Student: The target is a Roadblock/LAMTOR2 domain-containing protein, with this sequence: MVAEALDRLHDRHPGCETLAFADLSTQMVLITNAKTTFRREGLDSLCAEAALAFGTDREPAIGDGAARTVFVATRDHLRIYLRSAHEPHDVLCCVCAHDTAIDFFLQDARACLETISHDV

The binder is a nanobody, starting as: QVQLQESGGGLVQAGGSLRLSCAASGYTFSEYSMAWYRQAPGKEREFVAAINSRGRTMYADSVKGRFTISRDNAKNTVYLQMNSLKPEDTAVYYCAAFVRRGRLVFAYWGQGTQVTVSS

Predicted structure:
């Protein structure tokens, strides 16, 4: 279900080694793709970065709420965070190679996020 | 366009304190959300602390109660006061600015400053 959707997204975009679905309201990563190499502390840091970038309904820490996509480029990776339009606590955290075809990836990743955030 | 320069790193004994500074350039510093990250050798860069444009703060669990982030908008500067330092805090510390452009947010990084905590 969610795990399978993340694994399919990773299969289509293998340069994005880590895909993590997170809940901003609890600031927890809920599930990742199976092949992620990130350890727990790295996943916690991704979730914290997403919360910083988007804020939460209860207490915004960073940003003022309108943004739905965050880019963080480092020497080692490109991190991309997508916030669900319909479920504002739902975020997809992506750790990708610098040469990722951004437009194609964002289209697929957005579709994936909105599909998994509508599963009730 | 956004340039960030960290300072204040160095060598300190465990239990000691350091204060890091990050000077920012560019228009609209008062609208940026600012953060500190750190990276120890062989580890991923990890979040440490953040302060938004309205002064709200957030901390990683590993530093809560020991570190304090603050900003001075008149000086375009963000600070990290680090108390009760442990050897595990040894890392390069990076300042980051989160800049909103429409519906997108981009992070910009400083060069980093080394903090070394000896036992």
């Amino acid at each position: 279900m969610v795990a399978e959707a993340l694994d399919r997204l990773h299969d289509r975009h293998p340069g994005c080694e880590t895909l993590a679905f997170a809940d901003l309201s609890t600031q927890m990563v809920l599930i990742t793709n199976a092949k992620t190499t990130f350890r727990r502390e790295g996943l916690d840091s991704l979730c914290a970065e997403a919360a910083l970038a988007f804020g939460t309904d209860r207490e915004p820490a960073i940003g003022d709420g309108a943004a739905r996509t965050v880019f963080v480029a480092t020497r080692d990776h490109l991190r991309i965070y997508l916030r669900s339009a319909h479920e504002p606590h739902d975020v997809l955290c992506c750790v990708c190679a610098h040469d990722t075809a951004i437009d194609f990836f964002l289209q697929d990743a957005r579709a994936c996020l909105e599909t998994i955030s509508h599963d009730v | 366009q956004v340039q960030l320069q960290e300072s204040g790193g160095g060598l300190v004994q465990a239990g000691g304190s350091l204060r890091l500074s990050c000077a920012a350039s560019g228009y609209t510093f008062s609208e940026y959300s600012m953060a500190w990250y750190r990276q120890a050798p062989g580890k991923e860069r990890e979040f440490v602390a953040a302060i938004n444009s309205r002064g709200r703060t957030m901390y990683a669990d590993s530093v809560k109660g020991r570190f304090t982030i603050s900003r001075d908008n008149a000086k375009n500067t963000v600070y990290l006061q680090m108390n009760s330092l442990k050897p595990e805090d040894t890392a390069v510390y990076y300042c980051a600015a989160f800049v909103r452009r429409g519906r997108l947010v981009f992070a910009y990084w400083g060069q980093g400053t080394q903090v070394t905590v000896s036992s």

What is the site like?

Tutor: It spans a target helix bearing Glu49, Leu52 and Ala53, a strand from Thr69 to Thr74, and nearby loops. All structures and binding effects here are computed, so experiments might show something different.

Student: Binder Ser33 grazes target Ile62, and binder Arg103, in CDR3, lies near target Arg68. Does p.Ser33Pro/p.Arg103Asp retain less affinity than the start?

Tutor: No, it is predicted to hold far more, and becomes the parent sequence. In a shifted pose, Pro33 meets target Leu52, and the Asp103 backbone pairs with target Arg68 and Thr69. Relieving repulsion between the arginines plausibly helps, though either substitution could be responsible.

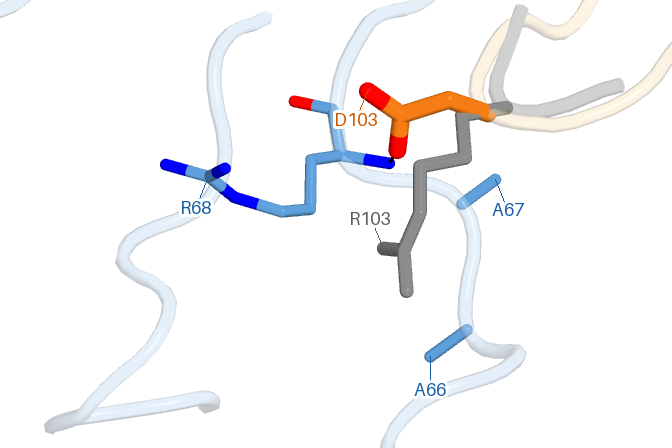
Binder p.Arg103Asp, old side chain gray and new orange, with target Ala66, Ala67 and Arg68 in blue. These views use one predicted model apiece and draw its polar contacts as dashes; a bond that most other predictions lack is treated as absent in the text.

Student: Binder Asp103, Val105 and Ala107 pair with the target strand's backbone, the latter two also touching its Val70 and Val72, respectively. Is p.Asp103Thr/p.Val105Lys/p.Ala107Val a good or bad idea for binding?

Tutor: Bad idea; predicted binding drops sharply. No reliable pose emerges, so contacts cannot explain it, but lysine's charge may be unwelcome beside nonpolar target Val70.

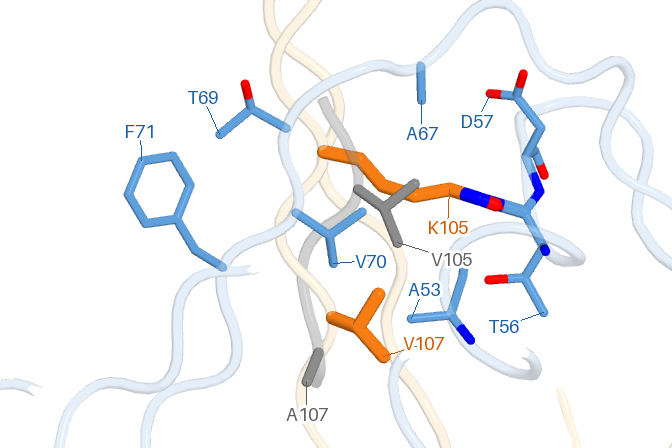
Binder p.Val105Lys/p.Ala107Val with target Ala53, Val70 and Phe71.

Student: In the binder, Asn52 hydrogen-bonds to target Asp57, Ser53 has no steady partner, and Leu104 rests on target Thr69 and Phe71. Would p.Asn52Ser/p.Ser53Tyr/p.Leu104Thr improve our hit?

Tutor: Yes, a large predicted improvement, making this the parent sequence. Ser52 only brushes target Asp57, Tyr53 finds no lasting contact, and Thr104 keeps leucine's partners. The contacts don't explain the gain, though threonine's preference for strands may contribute.

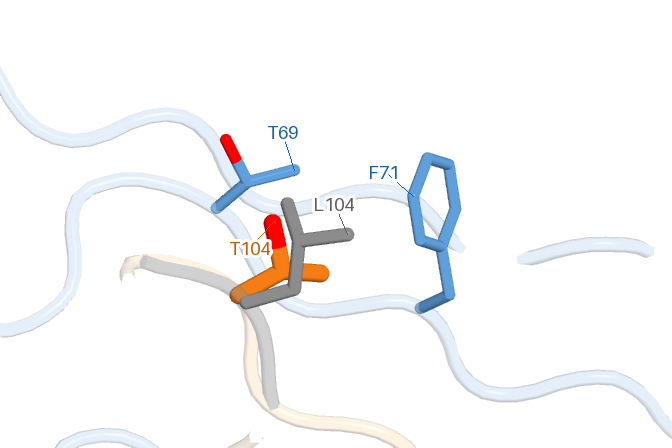
Binder p.Leu104Thr with target Thr69 and Phe71.

Student: Binder Ala35 skims target Leu52, while binder Ala107 bonds to target Phe71's backbone and touches Val72. Does p.Ala35Ile/p.Ala107Met retain less affinity than the parent sequence?

Tutor: Yes, far less in the prediction. Ile35 presses on target Leu52 and Met107 keeps alanine's contacts, but binder framework residues Gln39, Glu44 and Arg45 lose target Asp76. The added bulk may wedge the framework away.

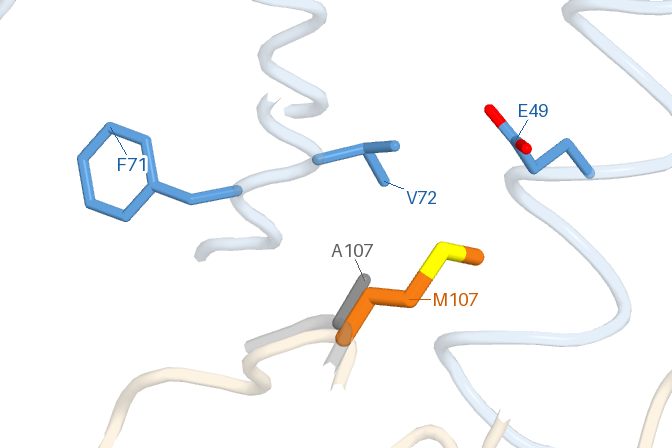
Binder p.Ala107Met with target Glu49, Phe71 and Val72.

Student: Binder Tyr53 lacks a steady contact, and binder Phe98 covers target Leu52 and Ala53. Good idea or bad: p.Tyr53Phe/p.Phe98Leu?

Tutor: Bad idea; modelled binding drops. Phe53 reaches target Asp57 and Arg58, and Leu98 keeps both helix contacts, but binder Val105 loses target Ala53. Leucine may fill this nonpolar patch less fully than a ring, though its effect isn't isolated.

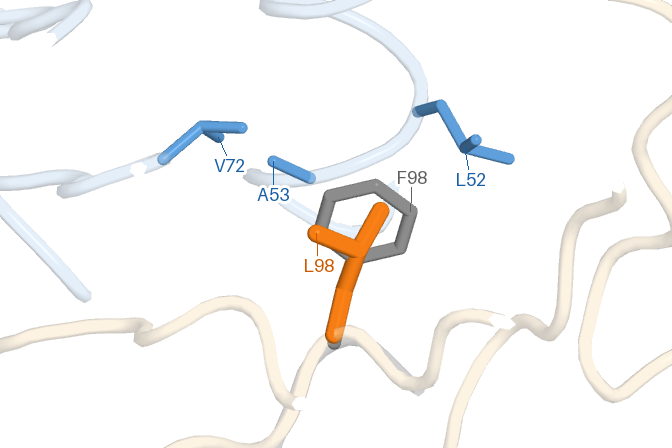
Binder p.Phe98Leu with target Leu52, Ala53 and Val72.

Student: With binder Tyr53 unengaged and Thr104 against target Thr69 and Phe71, would switching to p.Tyr53Arg/p.Thr104Ile improve our hit?

Tutor: No, a predicted setback. Arg53 hardly reaches target Glu59, Ile104 keeps threonine's partners, and binder Glu44 gains a hydrogen bond to target His77. These contacts leave the decline unexplained.

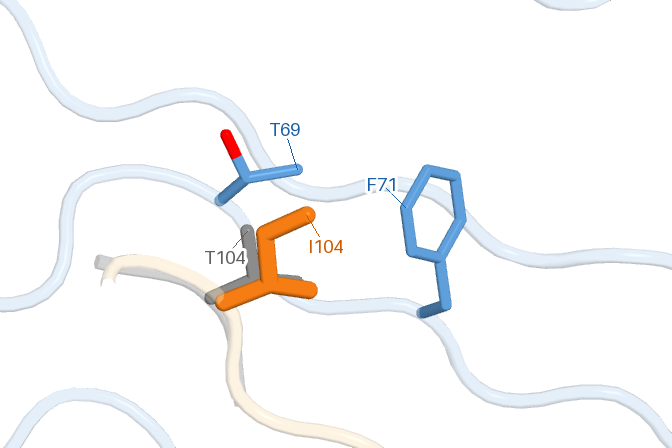
Binder p.Thr104Ile with target Thr69 and Phe71.

Student: Binder Pro33 and Phe98 share target Leu52, while binder Arg100 bonds to target Gly65's backbone and lies along Ala66 and Ala67. Does p.Pro33Gln/p.Phe98His/p.Arg100His retain less affinity?

Tutor: Yes, much less is expected, and no dependable pose results. Perhaps polar side chains suit the helix patch poorly, and histidine lacks arginine's reach.

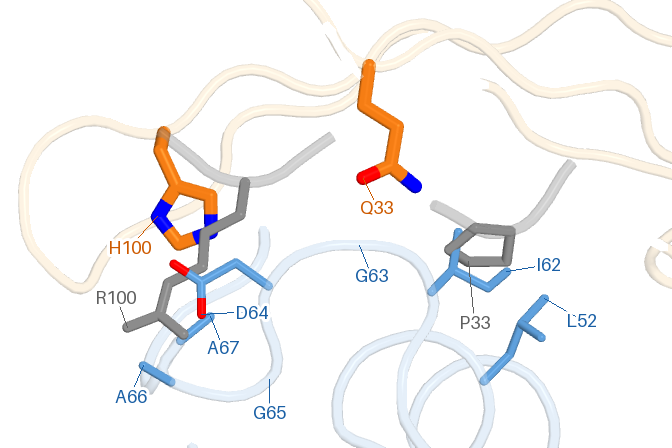
Binder p.Pro33Gln/p.Arg100His with target Leu52, Gly65 and Ala67.

Student: Binder Asp103, Thr104 and Val105 line the target strand, with Val105 also touching target Ala53. Is p.Asp103Arg/p.Thr104Arg/p.Val105Thr a good idea?

Tutor: A bad one; computed binding falls. Arg103 puts positive charge near target Arg68, both new arginines lose target Thr69, and Thr105 loses target Ala53. Repulsion and poorer nonpolar packing may both contribute.

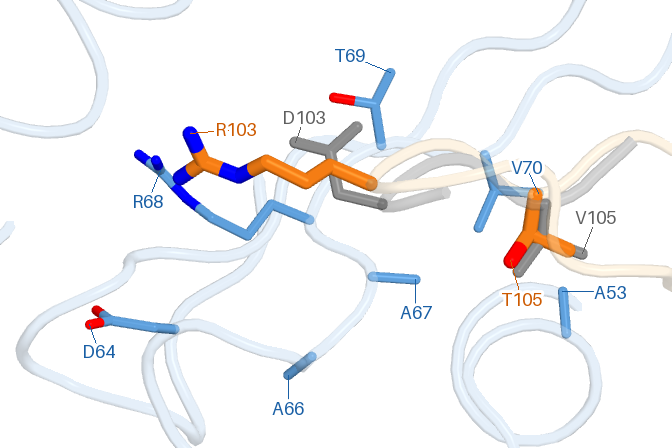
Binder p.Asp103Arg/p.Val105Thr with target Ala53, Arg68 and Val70.

Student: Binder Arg56 grazes target Asp57, and binder Asp103 pairs with target Arg68 and Thr69. Would p.Arg56Tyr/p.Asp103Tyr improve on the parent sequence?

Tutor: No, it's predicted to be a lateral change, so the parent sequence stays. Tyr56 remains marginal, while Tyr103 keeps the backbone pairing and adds target Asp64 and Gly65. That suggests position 103 needn't be acidic.

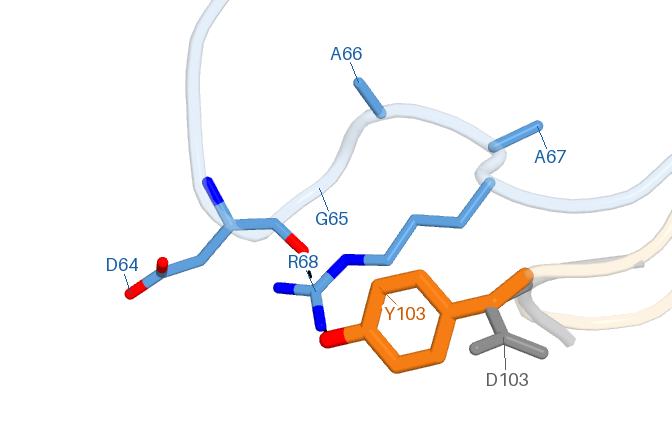
Binder p.Asp103Tyr with target Asp64, Gly65 and Arg68.

Student: Binder Arg100 holds the target's Gly65 loop, and binder Val105 nestles against target Ala53 and Val70. How about p.Arg100Leu/p.Val105Tyr, good idea or bad?

Tutor: Bad idea; predicted binding falls steeply. Leu100 only skims the loop, while Tyr105 reaches target Gly63, Asp64 and Ala67. The pose moves, and binder Pro33 leaves target Leu52. Tyrosine may be too large, and leucine's side chain cannot replace arginine's hydrogen bond.

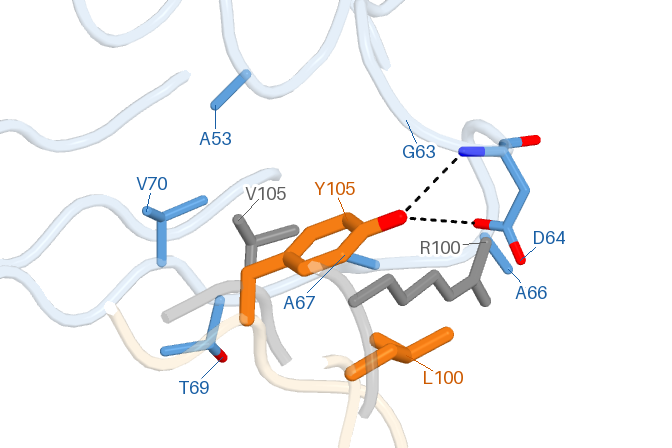
Binder p.Arg100Leu/p.Val105Tyr with target Asp64, Ala67 and Val70.

Student: Binder Pro33, Phe98 and Val105 together cover target Leu52 and Ala53. Would p.Pro33Phe/p.Phe98Tyr/p.Val105Thr improve our hit?

Tutor: No, a major modelled setback. Phe33 spreads over target Leu52, Ala53 and Ile62, Tyr98 instead bonds to target Glu49, and Thr105 loses target Ala53. The binder shifts and releases target Asp76, possibly through crowding at the helix.

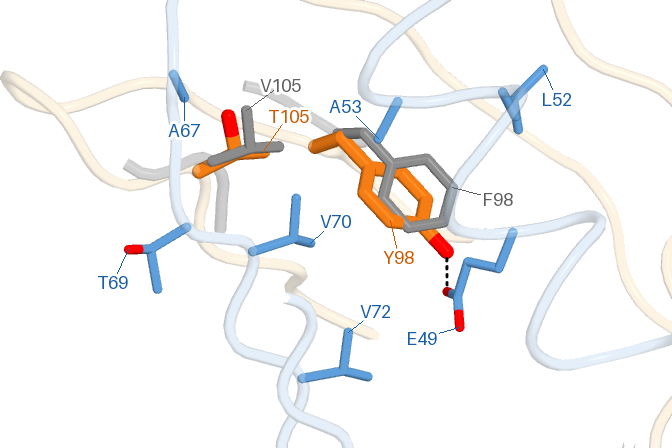
Binder p.Phe98Tyr/p.Val105Thr with target Glu49, Leu52 and Ala53.

Student: Binder Asp103 pairs with target Arg68 and Thr69, and binder Val105 touches target Ala53 and Val70. Does p.Asp103Ile/p.Val105Glu retain less affinity?

Tutor: Yes, far less by prediction, with no trustworthy pose. Since position 103 appears to accept tyrosine, burying a charge at 105 is the likelier cause.

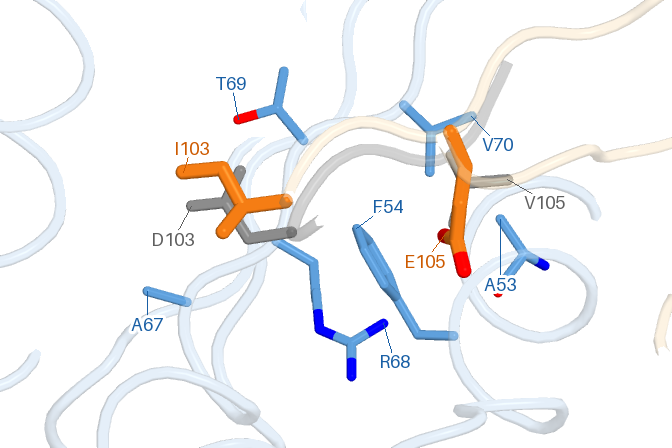
Binder p.Asp103Ile/p.Val105Glu with target Ala53, Arg68 and Val70.

Student: Binder Ala50 sits against target Leu52, which binder Ala35 just brushes. Is p.Ala35Val/p.Ala50Met a good or bad idea?

Tutor: Bad idea; computed binding drops greatly. Both new side chains contact target Leu52, but binder Val105 loses target Ala53. Larger residues here probably keep the helix from settling close.

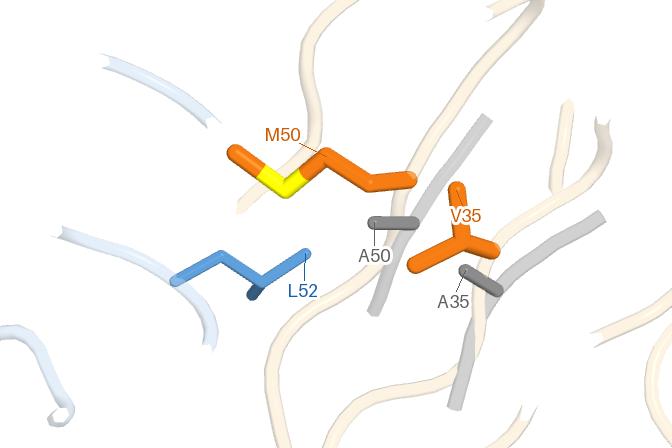
Binder p.Ala35Val/p.Ala50Met with target Leu52.

Student: In the binder, Arg56 skims target Asp57, Phe98 rests on the target helix, and Arg100 holds the target's Gly65 loop. Would p.Arg56Lys/p.Phe98Val/p.Arg100Ile be an improvement?

Tutor: No, a large predicted setback. The pose is too uncertain to read, but shorter, branched residues at 98 and 100 might loosen the hold on helix and loop together.

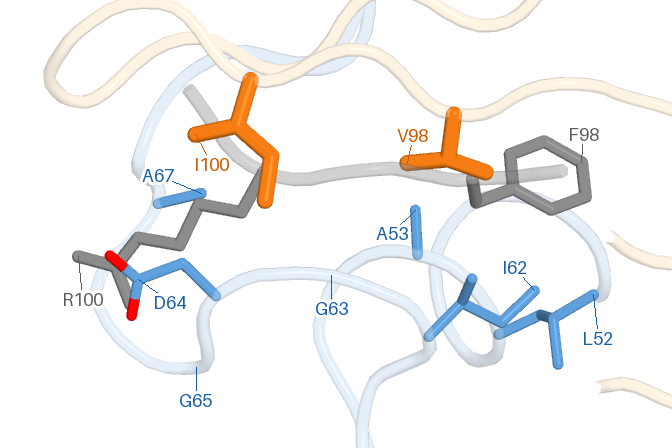
Binder p.Phe98Val/p.Arg100Ile with target Leu52, Ala53 and Gly65.

Student: Binder Pro33 touches target Leu52, Arg56 grazes target Asp57, and Val105 meets target Ala53 and Val70. Does p.Pro33Met/p.Arg56Asn/p.Val105Leu retain less affinity?

Tutor: Yes, much less as modelled. Met33 moves to target Ile62, Asn56 has no stable partner, and Leu105 loses target Ala53. Binder Arg100 gains a salt bridge to target Asp64, but binder Phe98 loses target Leu52. The altered pose suggests that shape matters as well as hydrophobicity.

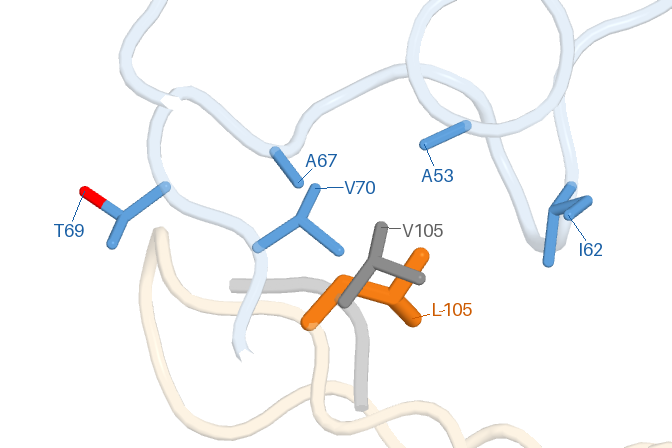
Binder p.Val105Leu with target Ala53, Ile62 and Val70.

Student: Binder Pro33 and Val105 contact the target helix, and binder Phe106 lies against target Phe71. Good idea or bad: p.Pro33Trp/p.Val105Tyr/p.Phe106Gln?

Tutor: Bad idea; expected binding falls sharply. Trp33 extends to target Ile62 and Gly63, Tyr105 reaches target Asp64, and Gln106 stays on target Phe71. The binder shifts and its framework loses target Asp76, perhaps displaced by the large rings.

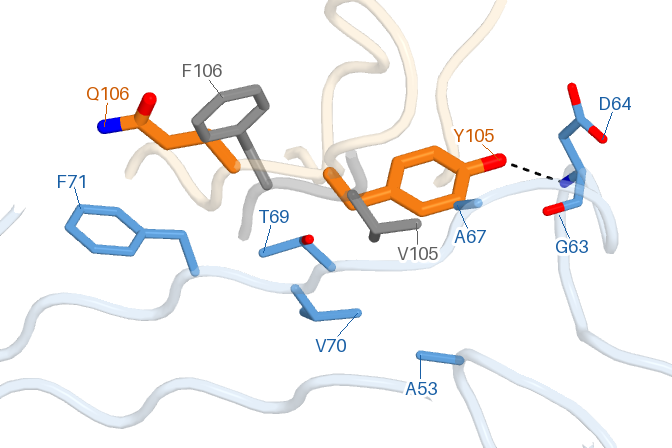
Binder p.Val105Tyr/p.Phe106Gln with target Asp64, Val70 and Phe71.

Student: Binder Phe98, Arg100 and Val105 engage the target's helix, loop and strand. Would swapping to p.Phe98Pro/p.Arg100Glu/p.Val105Ala improve our hit?

Tutor: No, a severe predicted setback, without a credible pose. Proline and alanine offer less packing surface, and glutamate may be repelled by target Asp64, but these causes cannot be separated.

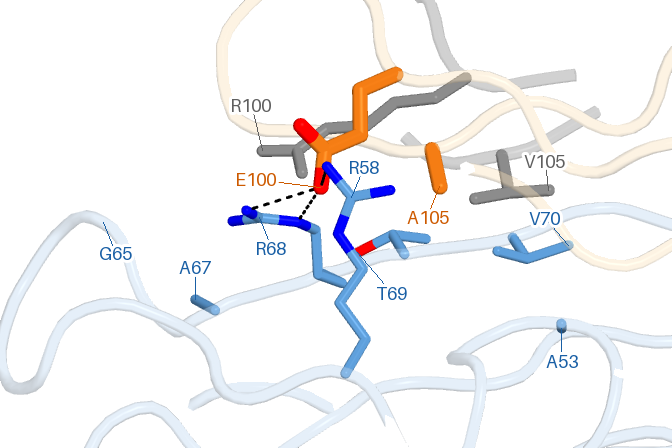
Binder p.Arg100Glu/p.Val105Ala with target Ala53, Gly65 and Val70.

Student: Which variant ranks highest overall?

Tutor: The one carrying p.Ser33Pro/p.Asn52Ser/p.Ser53Tyr/p.Arg103Asp/p.Leu104Thr, predicted to bind far better than the start through a confidently modelled interface: QVQLQESGGGLVQAGGSLRLSCAASGYTFSEYPMAWYRQAPGKEREFVAAISYRGRTMYADSVKGRFTISRDNAKNTVYLQMNSLKPEDTAVYYCAAFVRRGDTVFAYWGQGTQVTVSS

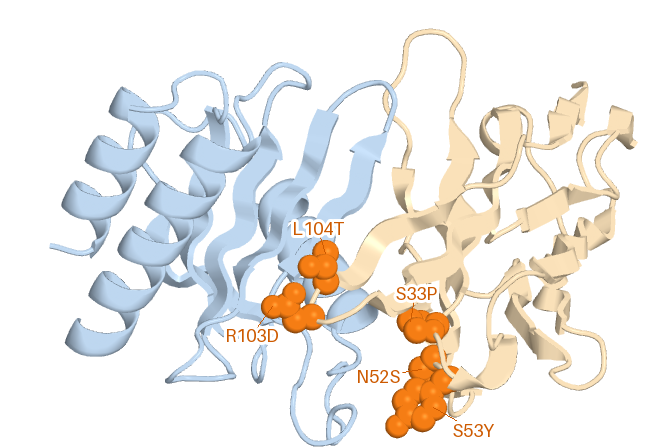
The whole complex, target pale blue and binder pale orange, with side chains that differ from the start as orange spheres.

Student: So what does this target want from a binder?

Tutor: The predictions favor a CDR3 that pairs its backbone with target Arg68, Thr69 and Phe71 through binder positions 103, 105 and 107. They prefer compact, nonpolar valine at 105, with binder Thr104 and Phe106 against target Phe71, and aspartate or tyrosine over arginine at 103.

Against the target helix, they favor binder Pro33 and Phe98, with small alanines at 35 and 50. Binder Arg100 supplies a long hydrogen-bond donor for the target's Gly65 loop. In the framework, Tyr37 bonds to target Glu49, Trp109 meets target Ala73 and Thr74, and Gln39, Glu44 and Arg45 hold target Asp76.

Since substitutions come in groups, each preference is an inference. Together, the predictions argue against charge or bulk at binder position 105, smaller or more polar residues at 98, and enlargement at 33, 35, 50 or 107, where added bulk comes with lost contacts elsewhere.